The target was an IrrE N-terminal-like domain-containing protein from Microbacteriaceae.

Target sequence: MTKPGGYNPFEHAERLGIQIVYRRLTTSNGLWVPDLHAIFLQPRMRAVHERSVLAHELGHACLGHRHSTPKLERQADHFAARHLIDPQHLDYVRRTSSDPNVWANEVGVTLNLLEVFLKSA

Starting nanobody, numbered sequentially: EVQLVESGGGLVQPGGSLTLSCAASGFTFSKYEMAWYRQAPGKKRELVAGVLPNGIAYYMDSVKGRFTISRDNAKNSVYLQMNSLRAEDTAVYYCAAITLYPTPSVYWGQGTLVTVSS

Predicted starting complex, target first:
């Protein structure tokens, strides 16, 4: 069960004054562009995927990243997982299913972010 | 040396039209995404419209249907046709050349002032 008032990455972007721009991307589904103070998003993603991608890009913004390396990508993933996943909700879902795809769907994140969360715990 | 030079700004009445132009040099223009940004007094610079190398355009909701961005790769130029202008469109308009990969970077022009006032 998701807690009331959970993390909303669209509201977070608004508070930071970050413009969200939908346009086709060729190598990723999202991109933080610090010189534009904007996040570019692939159009027409499923809501769970879009939410996860946006939170990842906000990780880059909040952590002051200006480029991408494997380390910086892991930091942005960790940021997204920490903000999107309610540990109590995940604990409940894990008691009722053994399928990680079910867990990711129920907590509202991509499987990748769920795995990041579980490895950091 | 990268240069982006905007022109076409001026004073116009509400409901009027203007065309902004941006002449580019010092880089391979056909490989860059081009965009128009604007900055109103006391506000942050904001994206208005952009156009990909292949000519596909995108717009912020506040200007969609009123503004049209286009590019001419043979002339190394990008244009912003602004119709049905409103007072809130008053700003300095900046041309931007954007490359997203491998790492995003942006070149900026110096800006051209558009004033919409009766």

All structures and binding effects described here were computed and would need confirmation by experiment.

## Candidate 1

Ile98Met/Leu100Val/Val106Trp altered the binder's CDR3 loop, where Ile98 had touched target Leu36, Leu100 target Leu31 and Phe40, and Val106 target Asp35 and Leu36. In short, much worse binding was predicted, and the starting design remained the incumbent. The variant could not be placed reliably on the target. Reshaping these nonpolar side chains may have spoiled their fit, but none could be singled out.

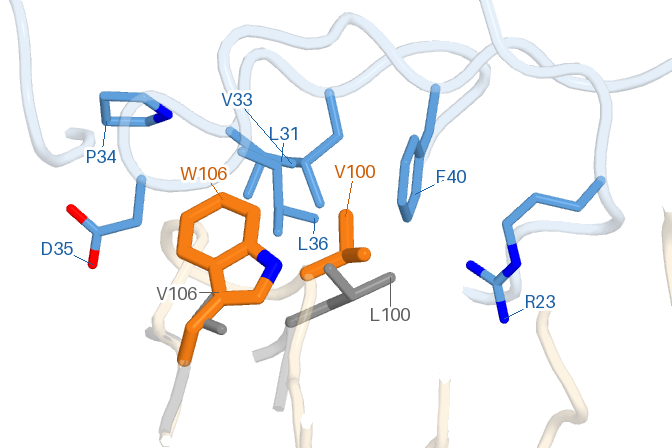
Leu100Val and Val106Trp overlaid on the earlier pose near target Leu31, Asp35, Leu36 and Phe40, with old side chains gray, new ones orange and target residues blue. Only one of the repeated predictions is pictured each time, with dashes for its possible hydrogen bonds; some don't hold up in repeat predictions, and the text doesn't count them.

## Candidate 2

Leu100Gln/Tyr101His/Val106Asp replaced the same leucine and valine, along with a tyrosine that had hydrogen-bonded to target Thr27. In silico, affinity fell sharply, and the set was discarded. Again no dependable binding arrangement emerged. Polar groups probably suited the target's hydrophobic surface poorly, and target Asp35 may have repelled the new aspartate.

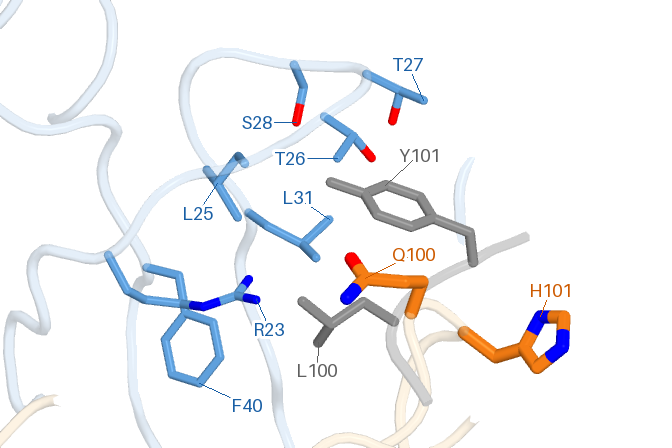
Leu100Gln and Tyr101His overlaid on the earlier pose near target Thr27, Leu31 and Phe40.

## Candidate 3

In Glu33Asp/Ile56Thr/Tyr101Glu, the original CDR1 glutamate had formed a salt bridge with target Arg23, the CDR2 isoleucine had lacked a lasting contact, and the tyrosine had engaged target Thr27. When these substitutions were introduced, the modelled complex was tighter, and the candidate became the incumbent.

Binder Asp33 kept the salt bridge, and Thr56 stayed unengaged. Binder Glu101 lay against target Leu25 and Thr26 and hydrogen-bonded to the backbone and side chains of target Thr26 and Thr27. Binder Leu52 and Leu100 gained contact with target Arg23, while contacts with target His67 and Asp35 lapsed. A carboxylate suits a loop offering amide and hydroxyl donors, but the gain could not be assigned to one substitution.

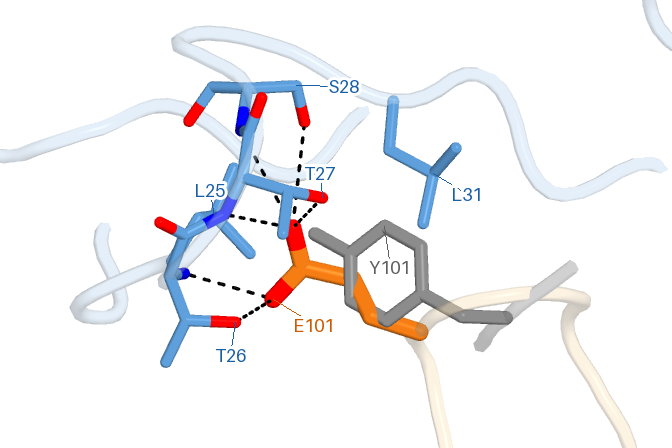
Tyr101Glu beside target Leu25, Thr26 and Thr27.

## Candidate 4

Glu101Val/Val106Ile changed the glutamate bonded to target Thr26 and Thr27 and the valine resting on target Leu36. With the pair installed, the nanobody was predicted to be a far inferior binder, and the incumbent stood. Binder Ile106 still met target Leu36, but Val101 only grazed the threonines. Valine's side chain cannot form hydrogen bonds, which was the likely cost.

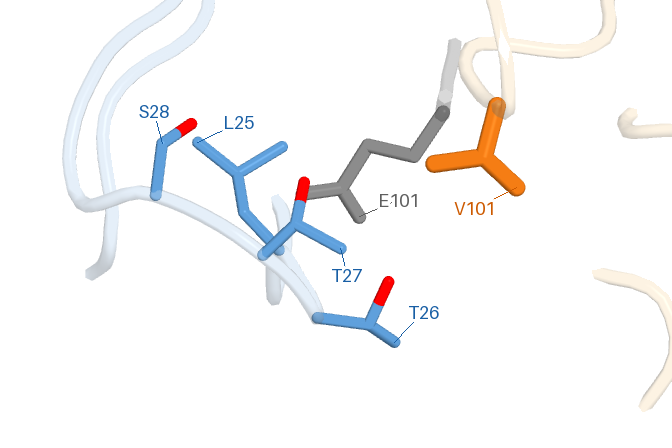
Glu101Val beside target Thr26 and Thr27.

## Candidate 5

Leu52Ile moved the branch point of a CDR2 side chain that had leaned on target Arg23. Following this substitution, the computed complex was about equally stable, and leucine was retained. Isoleucine reached the same arginine, suggesting that either shape could supply that contact.

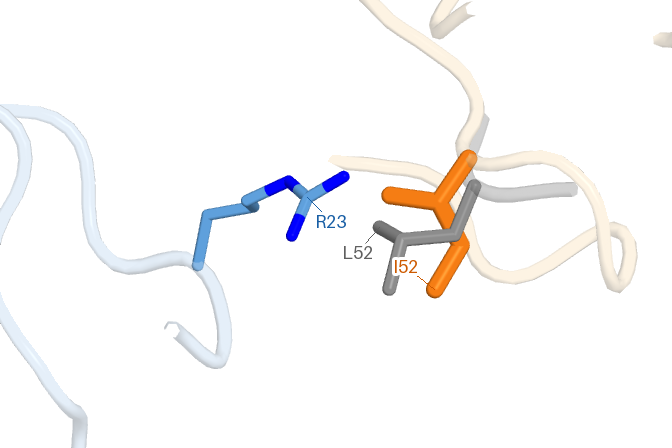
Leu52Ile next to target Arg23.

## Candidate 6

Val106Ile alone enlarged a side chain touching target Leu36. Its predicted effect on binding was about neutral, and it was not adopted. Isoleucine preserved the contact, and the result pointed to Glu101Val as the damaging part of candidate 4.

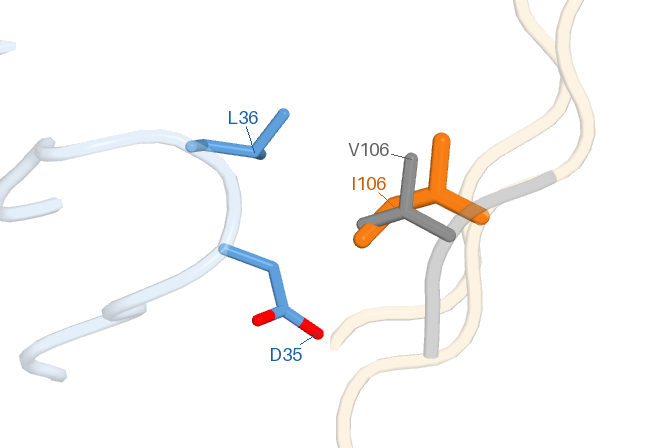
Val106Ile near target Asp35 and Leu36.

## Candidate 7

Ile98Val/Pro104Ile/Val106Tyr changed the isoleucine and valine contacting target Leu36 and a proline lying against target Leu31 and Val33. The prediction, in brief, was much worse binding, so the incumbent was kept.

The nanobody shifted: its Val98 had no stable partner, Ile104 merely brushed target Val33 and Leu36, and Tyr106 hydrogen-bonded to target Asp35. Binder Leu47 left target Gln19 and Val21 for Leu36, binder Leu52 reached target Val21, and binder Tyr58 lost target Arg23. The new hydrogen bond apparently could not offset the disturbed packing.

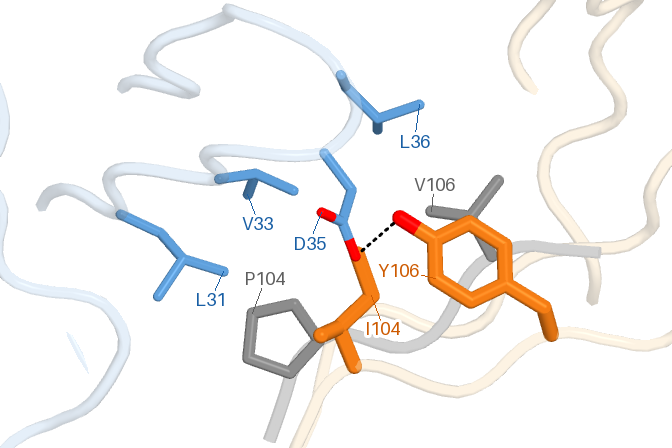
Pro104Ile and Val106Tyr with target Leu31, Val33, Asp35 and Leu36.

## Candidate 8

Asn54Asp/Ala57Pro replaced CDR2 residues that had made no persistent target contact. In silico, the pair raised affinity, and both were carried forward. Binder Asp54 formed a salt bridge with target Arg24, a plausible source of the gain. Binder Pro57 had no steady partner but might have stiffened the loop, and the two effects were not separated.

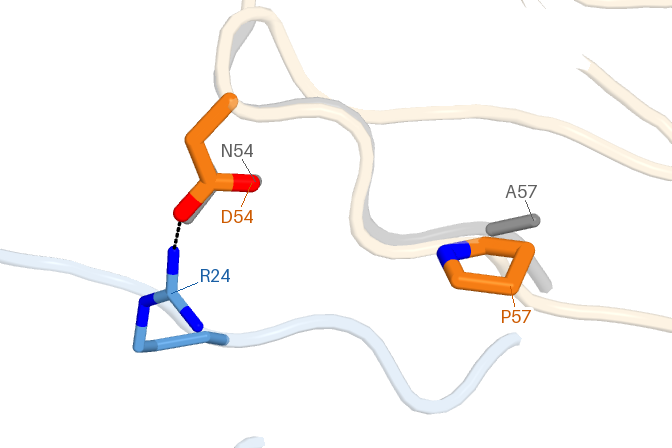
Asn54Asp/Ala57Pro with target Arg24.

## Candidate 9

Val106Ile was applied to the new incumbent, whose valine still touched target Leu36. When it was introduced here, the predicted complex was tighter, and the substitution was kept. Isoleucine met the same leucine, perhaps more snugly, but the contacts did not explain the difference from candidate 6.

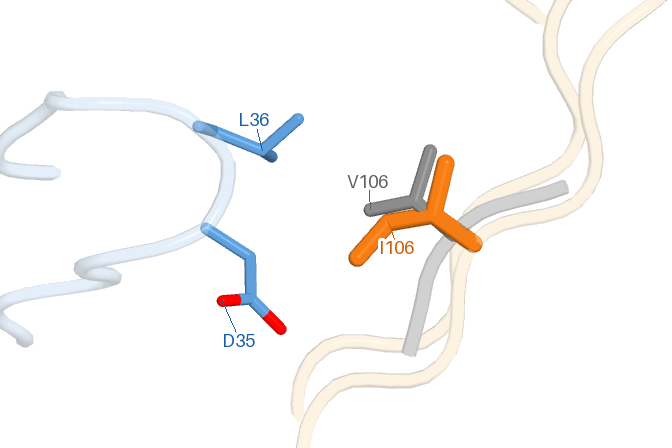
Val106Ile beside target Asp35 and Leu36.

## Candidate 10

Lys31Asp/Leu52Ile changed a CDR1 lysine with no regular target partner and a leucine that by then spanned target Arg23 and Arg24. With both installed, the nanobody was expected to be an inferior binder, and neither was kept. Binder Asp31 formed no lasting contact, while Ile52 touched only target Arg23. Lost packing against target Arg24 was a possible cause, though the charge reversal could also have mattered.

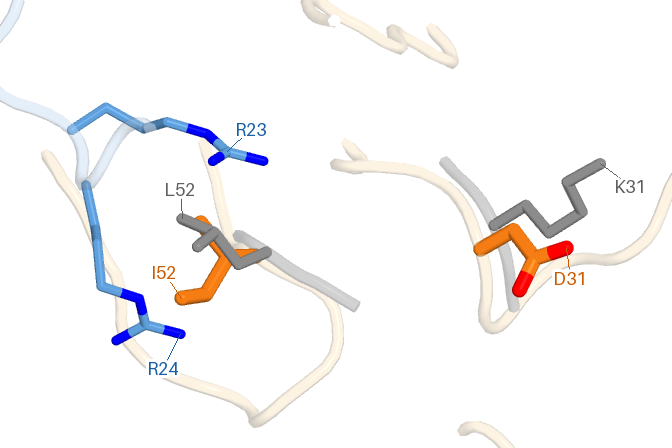
Lys31Asp/Leu52Ile with target Arg23 and Arg24.

## Candidate 11

Leu52Ile alone replaced the leucine spanning target Arg23 and Arg24. Following the change, the modelled complex was less stable, and the incumbent stood. Only the target Arg23 contact survived. This suggested why the swap had been harmless in candidate 5, when leucine had no contact with target Arg24 to lose.

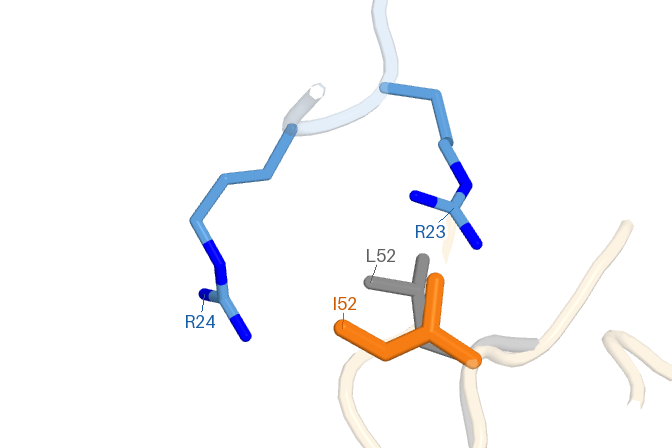
Leu52Ile beside target Arg23 and Arg24.

## Candidate 12

Leu52Ile/Thr56Asn combined that swap with replacement of a threonine that had skimmed target Arg24. The computed verdict was a probable impairment of binding, and the pair was dropped. Binder Asn56 was similarly peripheral, and Ile52 again missed target Arg24, the likeliest explanation.

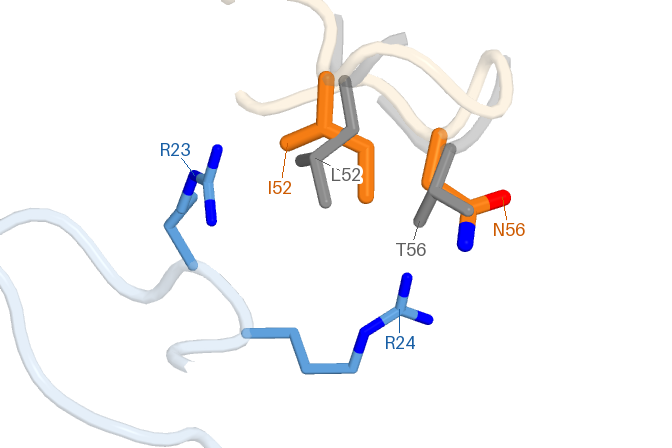
Leu52Ile/Thr56Asn near target Arg23 and Arg24.

## Candidate 13

Asp54Trp/Ile106Tyr replaced the aspartate paired with target Arg24 and the isoleucine against target Leu36. In short, far worse binding was predicted, leaving the incumbent in place. Binder Trp54 found no stable partner, Leu52 lost target Arg24, and binder Tyr106 lay against target Asp35 and Leu36. Releasing the arginine probably hurt, although the bulkier tyrosine may have contributed.

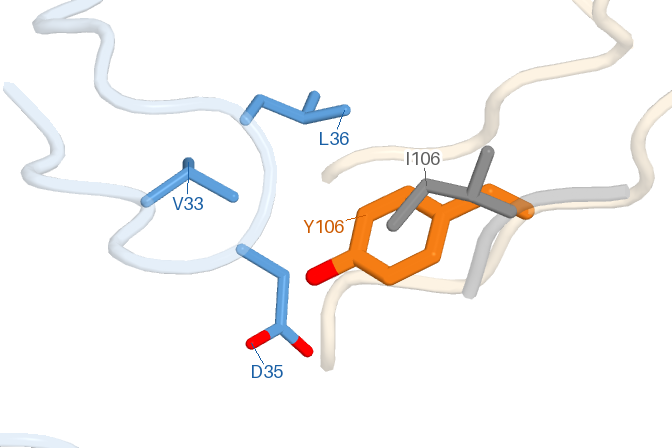
Ile106Tyr with target Val33, Asp35 and Leu36.

## Candidate 14

Tyr32Phe removed the hydroxyl from a CDR1 residue that had not consistently touched the target. In silico, affinity was essentially unaltered, and the incumbent was retained. Phenylalanine was likewise unengaged, so the hydroxyl appeared dispensable.

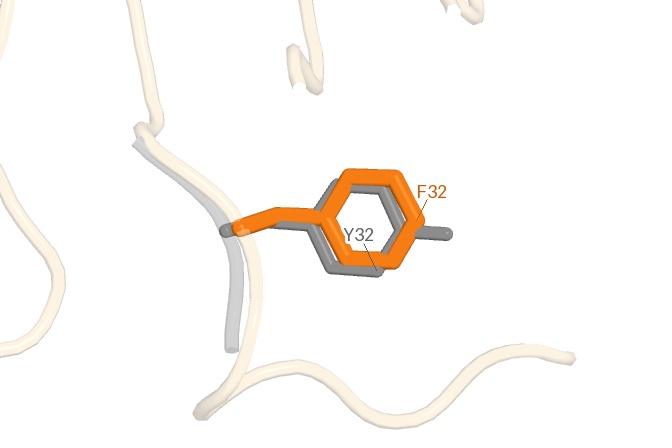
Tyr32Phe, with no target residue close enough to be drawn.

## Candidate 15

Tyr32Phe/Pro104Val changed that unengaged tyrosine and the CDR3 proline, which at this stage contacted target Val33. When the pair was introduced, the computed complex was tighter, and the candidate became the incumbent. Binder Phe32 stayed out of steady contact, and Val104 rested on target Val33. Because Tyr32Phe alone had been neutral, Pro104Val probably supplied the gain. The unchanged contacts did not show why, though a closer fit or freer backbone was possible.

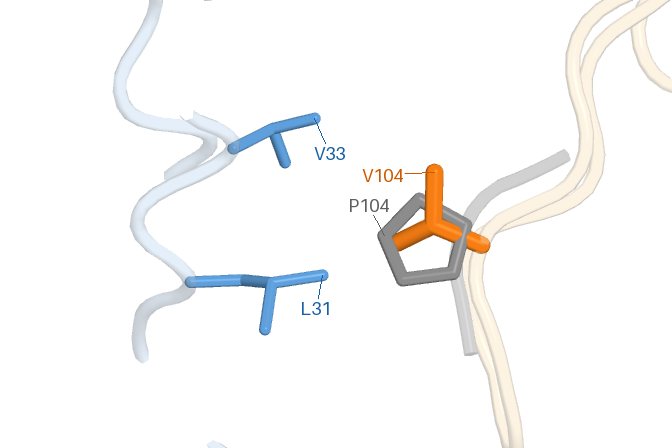
Pro104Val beside target Leu31 and Val33.

## Candidate 16

Glu101Tyr restored the starting residue in place of the glutamate that had touched target Leu25 and hydrogen-bonded to target Thr26 and Thr27. With tyrosine installed, the nanobody was predicted to be a roughly equivalent binder, and glutamate was kept.

Binder Tyr101 hydrogen-bonded to the backbone of target Thr26 and lay against Thr27, while binder Ile106 gained contact with target Asp35. Unlike valine, both tyrosine and glutamate could evidently reach and bond to this loop, which cautioned against crediting glutamate alone for candidate 3.

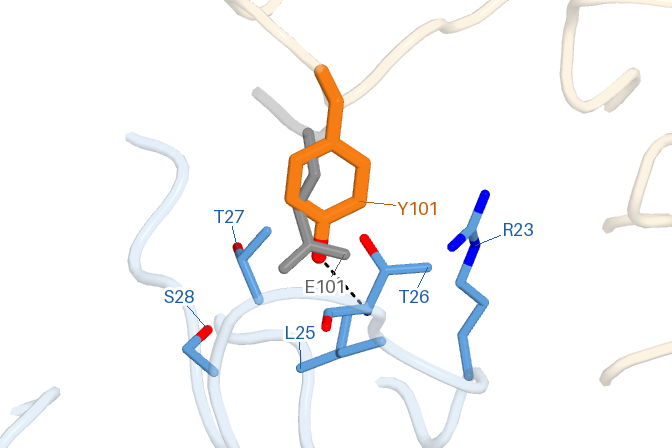
Glu101Tyr near target Leu25, Thr26 and Thr27.

## Final design

Candidate 15 was the best overall, with predicted binding far better than that of the starting nanobody. It carried Tyr32Phe/Glu33Asp/Asn54Asp/Ile56Thr/Ala57Pro/Tyr101Glu/Pro104Val/Val106Ile.

Final sequence: EVQLVESGGGLVQPGGSLTLSCAASGFTFSKFDMAWYRQAPGKKRELVAGVLPDGTPYYMDSVKGRFTISRDNAKNSVYLQMNSLRAEDTAVYYCAAITLEPTVSIYWGQGTLVTVSS

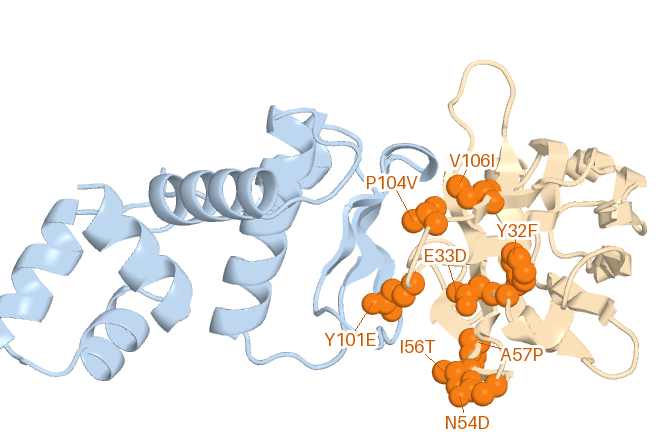
The final complex, with the target pale blue, the binder pale orange and side chains differing from the start as orange spheres.

## What the predictions favored

At target Arg23 and Arg24, the predictions favored acidic partners supported by packing. Binder Asp33 and Asp54 supplied the salt bridges, while Leu52 lay against both arginines. At target Thr26 and Thr27, they favored a long, hydrogen-bonding side chain at binder position 101, either glutamate or tyrosine.

The target's hydrophobic surface was best matched by aliphatic CDR3 residues: Ile98 and Ile106 against target Leu36, Leu100 against target Leu31 and Phe40, and Val104 against target Val33. Binder Tyr37 and Trp108 also met target Leu36, and binder Leu47, Tyr58 and Met60 covered target Val21, although these positions were never varied.

The predictions disfavored valine at binder position 101, and isoleucine at 52 once leucine reached target Arg24. Combinations that removed binder Asp54, replaced Ile98 or Leu100, or put an aromatic or acidic residue at 106 also fared badly, although those substitutions were never tested alone.